# An Antibody Fv on a Bacterial DUF4625 Domain: A Study in Side-Chain Choice

## The target and its site

The target is a DUF4625 domain-containing protein from the bacterium Hymenobacter; the sequence shown may be one domain of it.

Target sequence: MKRRILLSMGLSGLLSVSCQKEEESKEVFLRVKNTSSYQFDSVYVATPGGTHHYGSLRAGQNSAYSAFTEAYSYAYVRVVVNGQRLVWQPIDYVDPTPLQSGNYTYEVNVTDLATSQLSISLAKP

The binder is an antibody Fv, a heavy and a light variable domain. Both the structures and the outcomes described here are computed; none has been tested at the bench.

Starting binder sequence: VH: QVQLQQSGDDLVKPGASVKLSCKASGYTFTYYNIDWIKQRPGQGLEWIGRIDPARGKIYYNEIFKGKATLTVDISSSTAYIQLSSLSSEDSAVYFCARSNVITYIISYWGQGTSVTVSS VL: DIQMTQSPASLSASVGETVTITCRTSGDAGDFVAWYQQKQGKSPQLLVYNAEFLRDGVPSRFSGSGSVTQYTLKISSLQPEDFGNYYCQHHLSEVSTFGGGTKVEIK

The two are predicted to dock like this:
């Protein structure tokens, strides 16, 4: 039963029914997978629909999911490897279609540690 | 080449409204936000608001609610700001600018439109 | 909304000097601070995003740094084309805010 539906009851006039039936947020549950060979000592993700610190994440591992009210195929991602900050920053075009509600994984790799380069891709389960 | 071409300067009377345009070219209009920024003569930058053309979502600086109205016409790749009930405090240069839909970084600016409110 | 307090409001410097402009924030800005340059009569231009990353084409004499509530823009070895106004901005928020600006003038 979901709700958050502002409904009219059809009796003519608008009968709104219940405020706790406000539609549950169309949340997107995001986790991070560390697809690199390095440990991430800190993982941070930001979208227009929220931010989350995932903490440390071992090579090859998935984080827990966190809820975001809006997210996209790409996000701002910051990790720390051996004291070095690496950032994925979408400054150019990204697909502007918001993700539908559901569970998604950002796969994050370190493409060049010496130049602080990350890559990110969206994986579906 | 990304370009934001703004409409020509306006001289308007107090109490009137004006609608300024910002025509985008060199990129797909629905892939980015358009921000509007006010700058009074000799003053700093004041953010007015942001519109997402793909979803129609609009964000306003609270102090501009009721003063500014942001709209877009996707078919002409043009963003608009309408300023209502003009007073001398509205005399300024108005910039449109393109921002990223995720990070909100502003990467390109229009040339600005000067609005002068004079009796 | 995070408020940005920029200092100094103006400074005078000679070509070749190094100057630093500071922006303090009312809360943790999460490193989402950008810096813009505006020359007289022109539109602003992005110099730095995310506190420390230079936009492509910006000379390496510009650098950004900072964290949490204090962010700086440093201009090493000022050139004649660097004189003008500089603004900081908090950018990852539904509502964006600019600092009050810093005018950099030739001494």

Residues are numbered sequentially along each chain, not by an antibody scheme.

The site joins two surfaces. On the strands, target residues Tyr44, Ala46, Tyr76 and Val87 lie near two basic residues, Arg78 and Arg85. On the loops, target Tyr72, Tyr74, Pro90, Ile91, Tyr93 and Pro96 offer rings and nonpolar surface, interrupted by the acids Glu70, Asp92 and Asp95. In the starting model the light chain mostly covers the strand side, while the heavy chain mostly covers the loops. Each step below is compared with the running best, which at first is the starting design.

## The center of heavy CDR-H3

The first step is a single substitution, heavy threonine 103 to phenylalanine. Thr103 sits in CDR-H3, where its side chain hydrogen-bonds to the backbone of target Pro90 and rests against that proline.

Per the model, heavy threonine 103 to phenylalanine probably enhances recognition of the target, and it becomes the running best. Phe103 gives up the hydrogen bond but lies against target Ala75, Tyr76, Gln89 and Pro90. Some neighboring contacts disappear, including that of heavy Tyr104 with Pro48. A likely reason for the gain is that a large nonpolar ring covers more of this surface than a small polar side chain can.

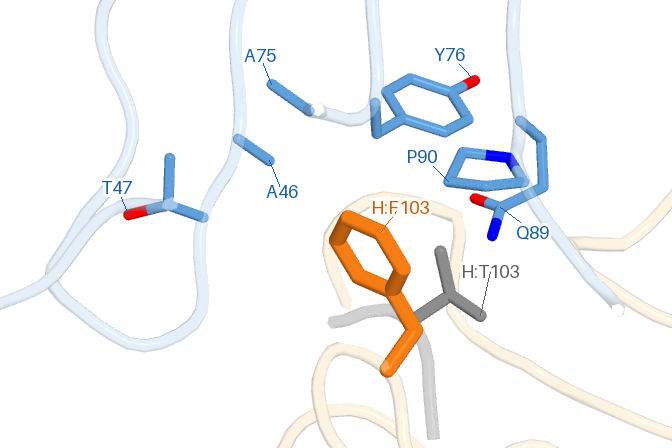
Heavy threonine 103 to phenylalanine, with the old side chain in gray, the new one in orange, and target residues Ala46, Thr47, Ala75, Tyr76, Gln89 and Pro90 in blue. Only one of the repeated predictions is pictured each time, with dashes for its possible hydrogen bonds; the description keeps to bonds found in a majority of the models.

## Light-chain acids facing two arginines

The next step is light aspartate 31 to glutamate. Asp31, in CDR-L1, forms salt bridges with target Arg78 and Arg85.

Here's the takeaway for light aspartate 31 to glutamate: predicted binding holds steady, and the running best is unchanged. Glu31 keeps both salt bridges. The likely reason is that the negative charge matters more here than one extra carbon in the side chain.

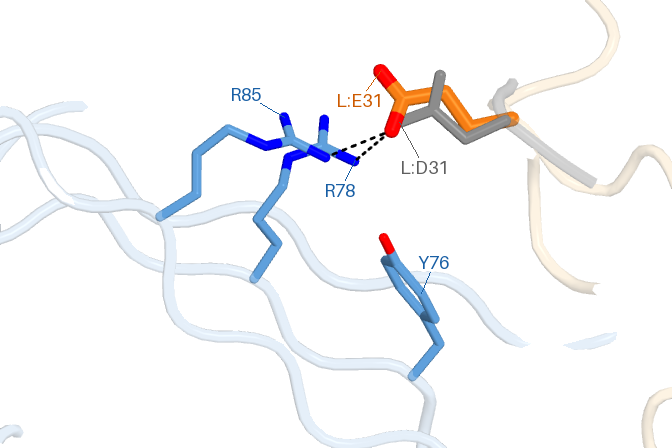
Light aspartate 31 to glutamate, shown with target residues Tyr76, Arg78 and Arg85.

The same light-chain substitution returns alongside heavy isoleucine 102 to methionine. Ile102, in CDR-H3, rests against target Pro48 and Tyr72, while light Asp31 again pairs with the two arginines.

Affinity of the binder for the target following this pair, with the running best as reference, is predicted to be maintained, so neither substitution is carried forward. Met102 stays against Pro48 and shifts its other contacts to Tyr74 and Ala75. Glu31 keeps its salt bridges and adds contact with Tyr76, but heavy Arg55 loses its salt bridge with target Glu70. Methionine is also nonpolar and similar in size, which may be why the exchange is tolerated.

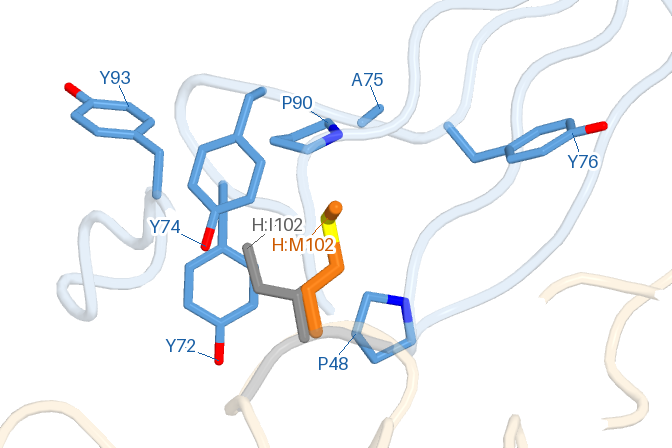
Heavy isoleucine 102 to methionine, shown with target residues Pro48, Tyr72, Tyr74, Ala75, Tyr76, Pro90 and Tyr93.

Now both light-chain acids change together: aspartate 31 to glycine and, in CDR-L2, glutamate 52 to proline. Before the change, Asp31 pairs with target Arg78 and Arg85, and Glu52 pairs with Arg85.

The double substitution in the binder, when compared with the running best, produces looser predicted binding, and it is dropped. Neither Gly31 nor Pro52 holds a lasting contact with the target. The probable cause is the loss of negative charge opposite two arginines, though the pair cannot show which acid counts for more.

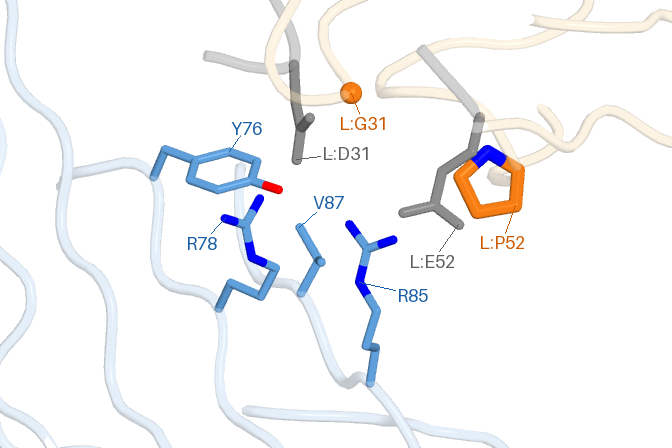
Light aspartate 31 to glycine and light glutamate 52 to proline, shown with target residues Tyr76, Arg78, Arg85 and Val87.

## CDR-H3 and CDR-L2 together

This step pairs heavy phenylalanine 103 to leucine with light glutamate 52 to aspartate. Phe103 lies against target Ala75, Tyr76, Gln89 and Pro90; Glu52 holds its salt bridge with Arg85.

Per the model, the pair probably enhances recognition of the target by a large margin, and both substitutions enter the running best. Leu103 keeps only Tyr76 of the earlier contacts, and Asp52 preserves the salt bridge with Arg85. Heavy Val101 gains contact with Tyr72, while heavy Ile102 and Ile105 each lose one. The contacts do not explain so large a gain, and the credit cannot be divided between the two changes.

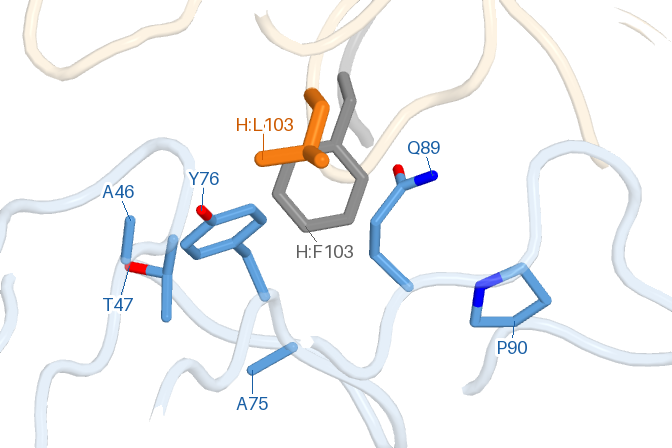
Heavy phenylalanine 103 to leucine, shown with target residues Ala46, Thr47, Ala75, Tyr76, Gln89 and Pro90.

## Heavy residue 100

Heavy asparagine 100 to glycine follows. Asn100, in CDR-H3, hydrogen-bonds through its side chain to the backbone of target Ile91 and to Tyr93, and also rests against Tyr93.

Here's the takeaway for heavy asparagine 100 to glycine: predicted binding deteriorates, and asparagine stays. Gly100 makes no lasting contact, although heavy Ile102 and Leu103 both move against Pro90. Glycine has no side chain with which to replace the lost hydrogen bonds, which probably accounts for the decline.

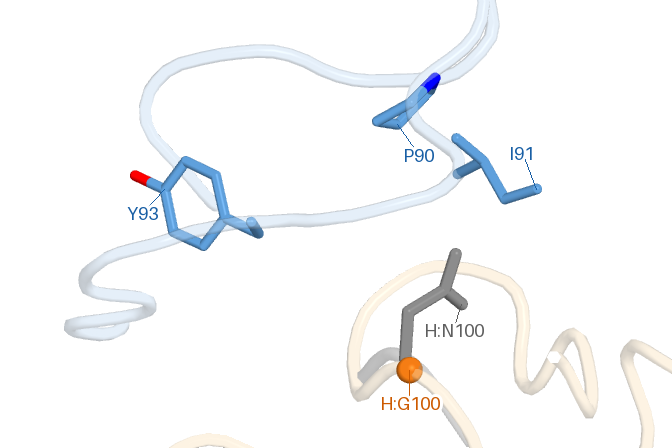
Heavy asparagine 100 to glycine, shown with target residues Pro90, Ile91 and Tyr93.

The position is then tried with a larger residue, heavy asparagine 100 to methionine, together with light glycine 30 to tyrosine. Asn100 has the contacts just described; light Gly30, in CDR-L1, only grazes target Tyr44 and Arg78.

Affinity of the binder for the target following this pair, with the running best as reference, is predicted to decrease sharply, and neither change is kept. Met100 touches Ile91 but makes no hydrogen bond, while Tyr30 gains contact with Tyr44 and His53. Loss of the polar group at heavy 100 is a plausible contributor, but the role of light Tyr30 cannot be separated from it.

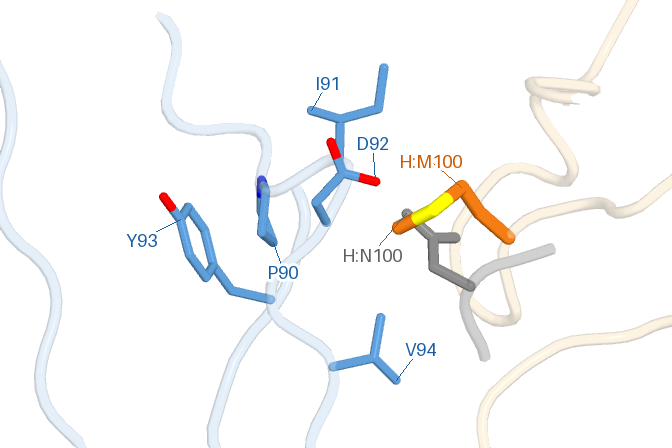
Heavy asparagine 100 to methionine, shown with target residues Pro90, Ile91, Asp92, Tyr93 and Val94.

## Light-chain aromatics over the strands

Two light-chain rings are replaced at once: phenylalanine 32 to leucine in CDR-L1 and tyrosine 49 to serine in the framework. Phe32 rests against target Tyr44, Ala46 and Tyr76; Tyr49 rests against Gln89 and Ile91.

The double substitution in the binder, when compared with the running best, produces equivalent predicted binding, so the original residues remain. Leu32 retains only Tyr76, and Ser49 has no lasting contact. New contacts nearby, such as light Asp31 hydrogen-bonding to Tyr76 and heavy Leu103 meeting Pro90, may offset what is lost.

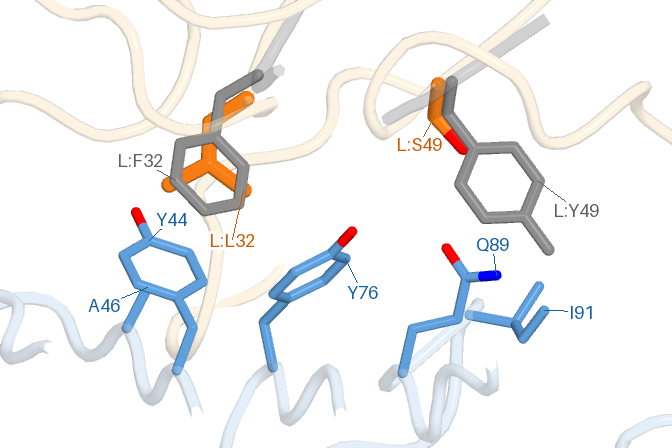
Light phenylalanine 32 to leucine and light tyrosine 49 to serine, shown with target residues Tyr44, Ala46, Tyr76, Gln89 and Ile91.

## Heavy CDR-H1 at the loops

This step combines heavy tyrosine 32 to glutamate with light aspartate 31 to glutamate. Tyr32, in CDR-H1, hydrogen-bonds through its side chain to the backbone of target Tyr93; light Asp31 pairs with Arg78 and Arg85.

Per the model, the pair probably enhances recognition of the target, and both substitutions join the running best. Light Glu31 keeps both salt bridges. Heavy Glu32, however, loses the hydrogen bond and sits near target Asp92, a like charge that would normally be unfavorable. The contacts therefore leave the gain unexplained. The light-chain change alone was neutral in an earlier background, which hints at a role for heavy Glu32 without proving it.

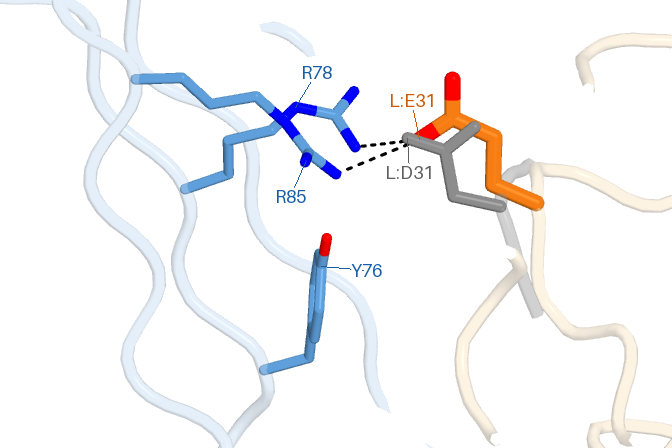
Light aspartate 31 to glutamate, shown with target residues Tyr76, Arg78 and Arg85.

Its neighbor changes next, heavy tyrosine 31 to leucine. Tyr31, also in CDR-H1, lies against target Val94, Asp95 and Pro96.

Here's the takeaway for heavy tyrosine 31 to leucine: predicted binding deteriorates badly, and tyrosine stays. Leu31 reaches only Pro96, and heavy Lys57 loses its salt bridge with Glu70. Leucine is smaller and lacks the aromatic ring, so it probably covers too little of this loop.

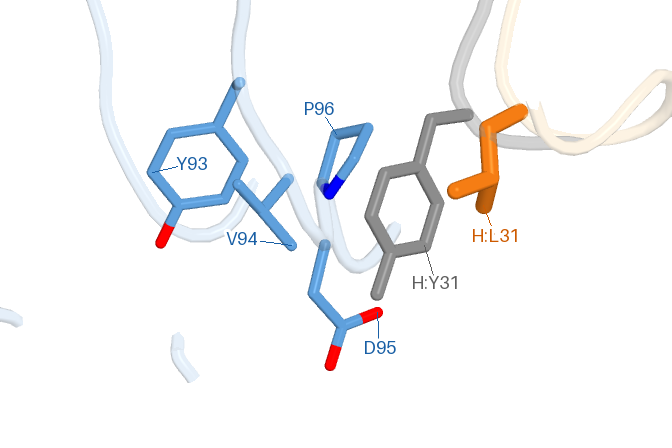
Heavy tyrosine 31 to leucine, shown with target residues Tyr93, Val94, Asp95 and Pro96.

## Heavy residues around target Tyr72

Here heavy arginine 55 to glutamate, in CDR-H2, accompanies heavy valine 101 to phenylalanine, in CDR-H3. Arg55 forms a salt bridge with target Glu70 and a hydrogen bond with Tyr72; Val101 lies against Tyr72 and Pro96.

Affinity of the binder for the target following this pair, with the running best as reference, is predicted to fall steeply, and both are set aside. Glu55 merely grazes Pro98, while Phe101 touches the same two residues as valine did. Reversing the charge at heavy 55, with acidic Glu70 close by, is the likelier problem, but the pair does not isolate it.

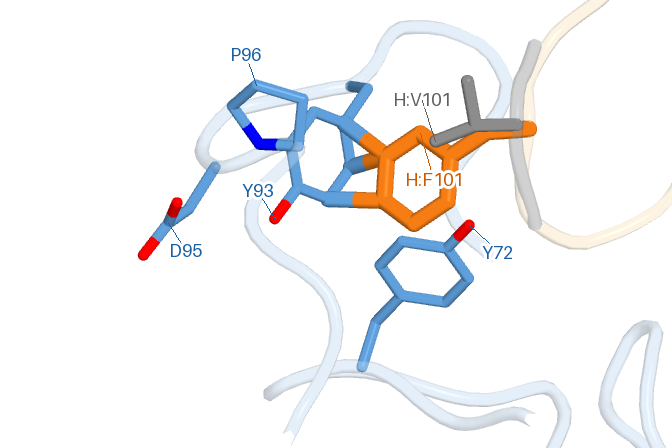
Heavy valine 101 to phenylalanine, shown with target residues Tyr72, Tyr93, Asp95 and Pro96.

## Across both chains: CDR-H1 and CDR-L3

Heavy glutamate 32 to proline is now joined by light leucine 92 to asparagine, in CDR-L3. Glu32 sits near target Asp92, and light Leu92 makes only marginal contact with Ala46, Thr47 and Pro48.

The double substitution in the binder, when compared with the running best, produces much looser predicted binding, and it is not retained. Pro32 grazes Tyr93, and Asn92 has no lasting contact. Light Tyr49 and Asn50 also lose their contacts with Gln89. Proline's rigidity may disturb CDR-H1, but the two effects remain entangled.

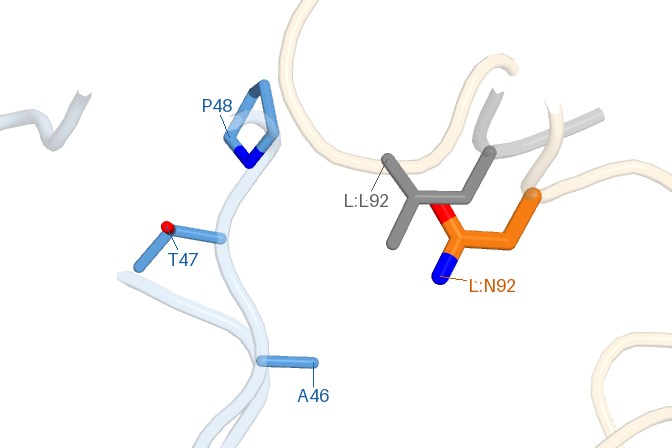
Light leucine 92 to asparagine, shown with target residues Ala46, Thr47 and Pro48.

## CDR-L2 and its surroundings

Heavy tyrosine 104 to asparagine, in CDR-H3, is paired with light phenylalanine 53 to histidine, in CDR-L2. Tyr104 has only a marginal contact with target Pro48, whereas Phe53 lies against Val87 and Gln89.

Per the model, the pair probably impairs recognition of the target severely, and the running best stands. Asn104 makes no lasting contact. His53 stays on Gln89, with a hydrogen bond, but leaves Val87. Histidine is more polar than phenylalanine and so probably suits nonpolar Val87 less well, although the share due to heavy 104 is unknown.

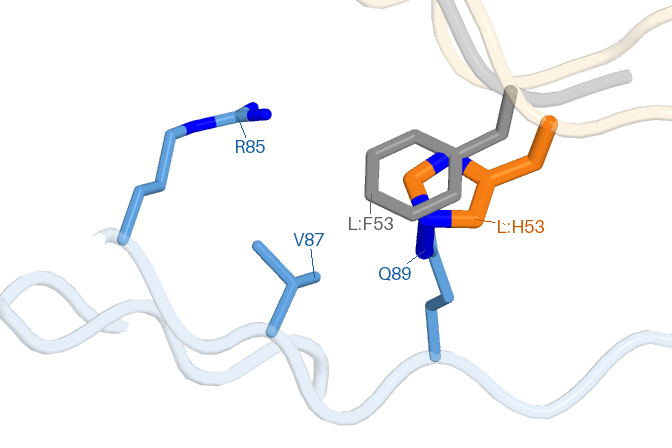
Light phenylalanine 53 to histidine, shown with target residues Arg85, Val87 and Gln89.

Attention returns to CDR-H3 with heavy asparagine 100 to valine. In this background Asn100 hydrogen-bonds through its side chain to the backbone of target Ile91 and rests against Tyr93.

Here's the takeaway for heavy asparagine 100 to valine: predicted binding deteriorates, and asparagine is kept. Val100 rests against Ile91 without the hydrogen bond, and light Asn50 loses its own hydrogen bond to Gln89. A nonpolar side chain cannot replace the polar contact, which is probably the main cost.

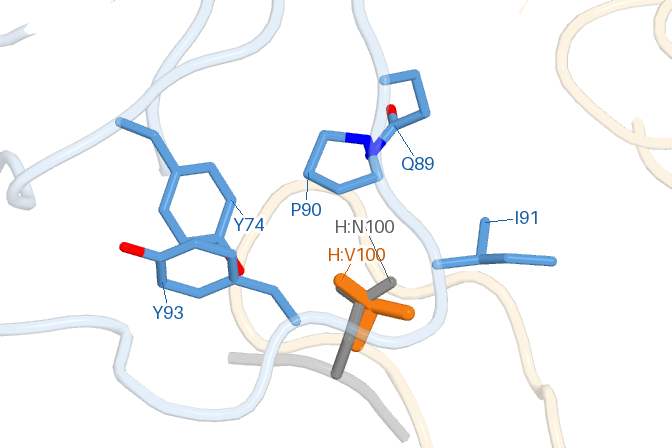
Heavy asparagine 100 to valine, shown with target residues Tyr74, Gln89, Pro90, Ile91 and Tyr93.

In CDR-L2, light phenylalanine 53 to isoleucine is tested alone. Phe53 again lies against target Val87 and Gln89.

Affinity of the binder for the target following light phenylalanine 53 to isoleucine, with the running best as reference, is predicted to decrease greatly, and phenylalanine stays. Ile53 holds neither contact. Though nonpolar, it is smaller and has no ring, so it probably cannot cover the same patch.

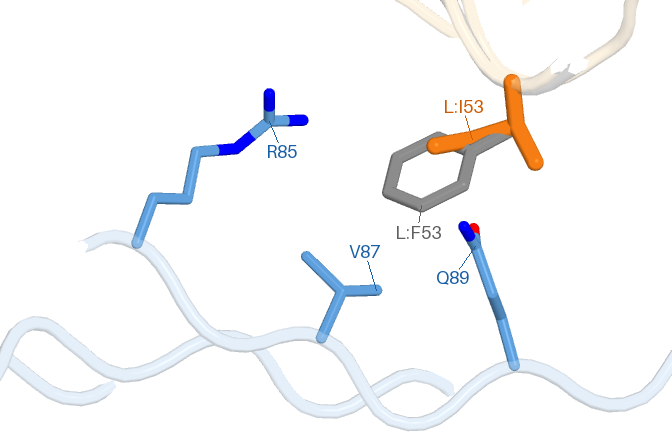
Light phenylalanine 53 to isoleucine, shown with target residues Arg85, Val87 and Gln89.

## The overall best design

The overall best is the design that carries heavy Glu32 and Leu103 with light Glu31 and Asp52. It is predicted to bind far better than the starting design, and its interface is modelled with confidence.

Final binder sequence: VH: QVQLQQSGDDLVKPGASVKLSCKASGYTFTYENIDWIKQRPGQGLEWIGRIDPARGKIYYNEIFKGKATLTVDISSSTAYIQLSSLSSEDSAVYFCARSNVILYIISYWGQGTSVTVSS VL: DIQMTQSPASLSASVGETVTITCRTSGDAGEFVAWYQQKQGKSPQLLVYNADFLRDGVPSRFSGSGSVTQYTLKISSLQPEDFGNYYCQHHLSEVSTFGGGTKVEIK

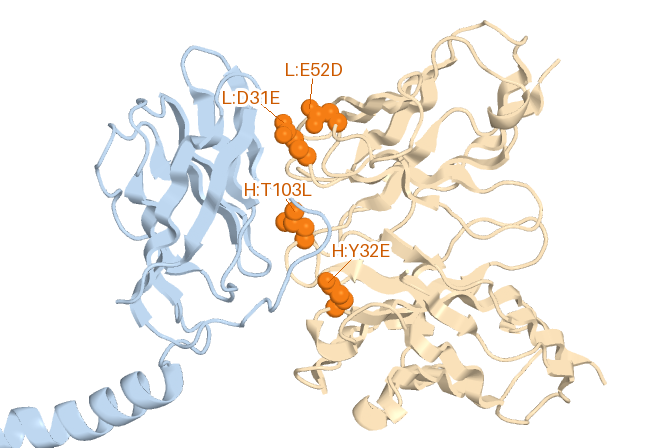
The whole final complex, with the target in pale blue, the binder in pale orange, and the side chains that differ from the start as orange spheres.

## What this target wants from a binder

The predictions favor an acid at light 31, where aspartate and glutamate both pair with target Arg78 and Arg85, and a second acid at light 52 facing Arg85. Removing both acids is unfavorable, though their separate worth is unresolved.

Light 53 calls for phenylalanine against target Val87 and Gln89; isoleucine fails there alone, and histidine fails in company. Heavy 31 calls for tyrosine along Val94, Asp95 and Pro96. Heavy 100 calls for asparagine, whose side chain reaches the backbone of Ile91; glycine and valine each weaken the predicted binding, and methionine does so within a pair.

At heavy 103, a nonpolar side chain near Tyr76 is favored over threonine. Leucine arrived together with light Asp52, so its advantage over phenylalanine is unproven. A basic residue at heavy 55 suits Glu70, and glutamate there is best avoided, with the caution that it was tried only in a pair. Heavy Glu32 belongs to the best design for reasons the contacts do not reveal. The light-chain rings at 32 and 49 look more forgiving, since replacing both left the prediction unchanged in one background.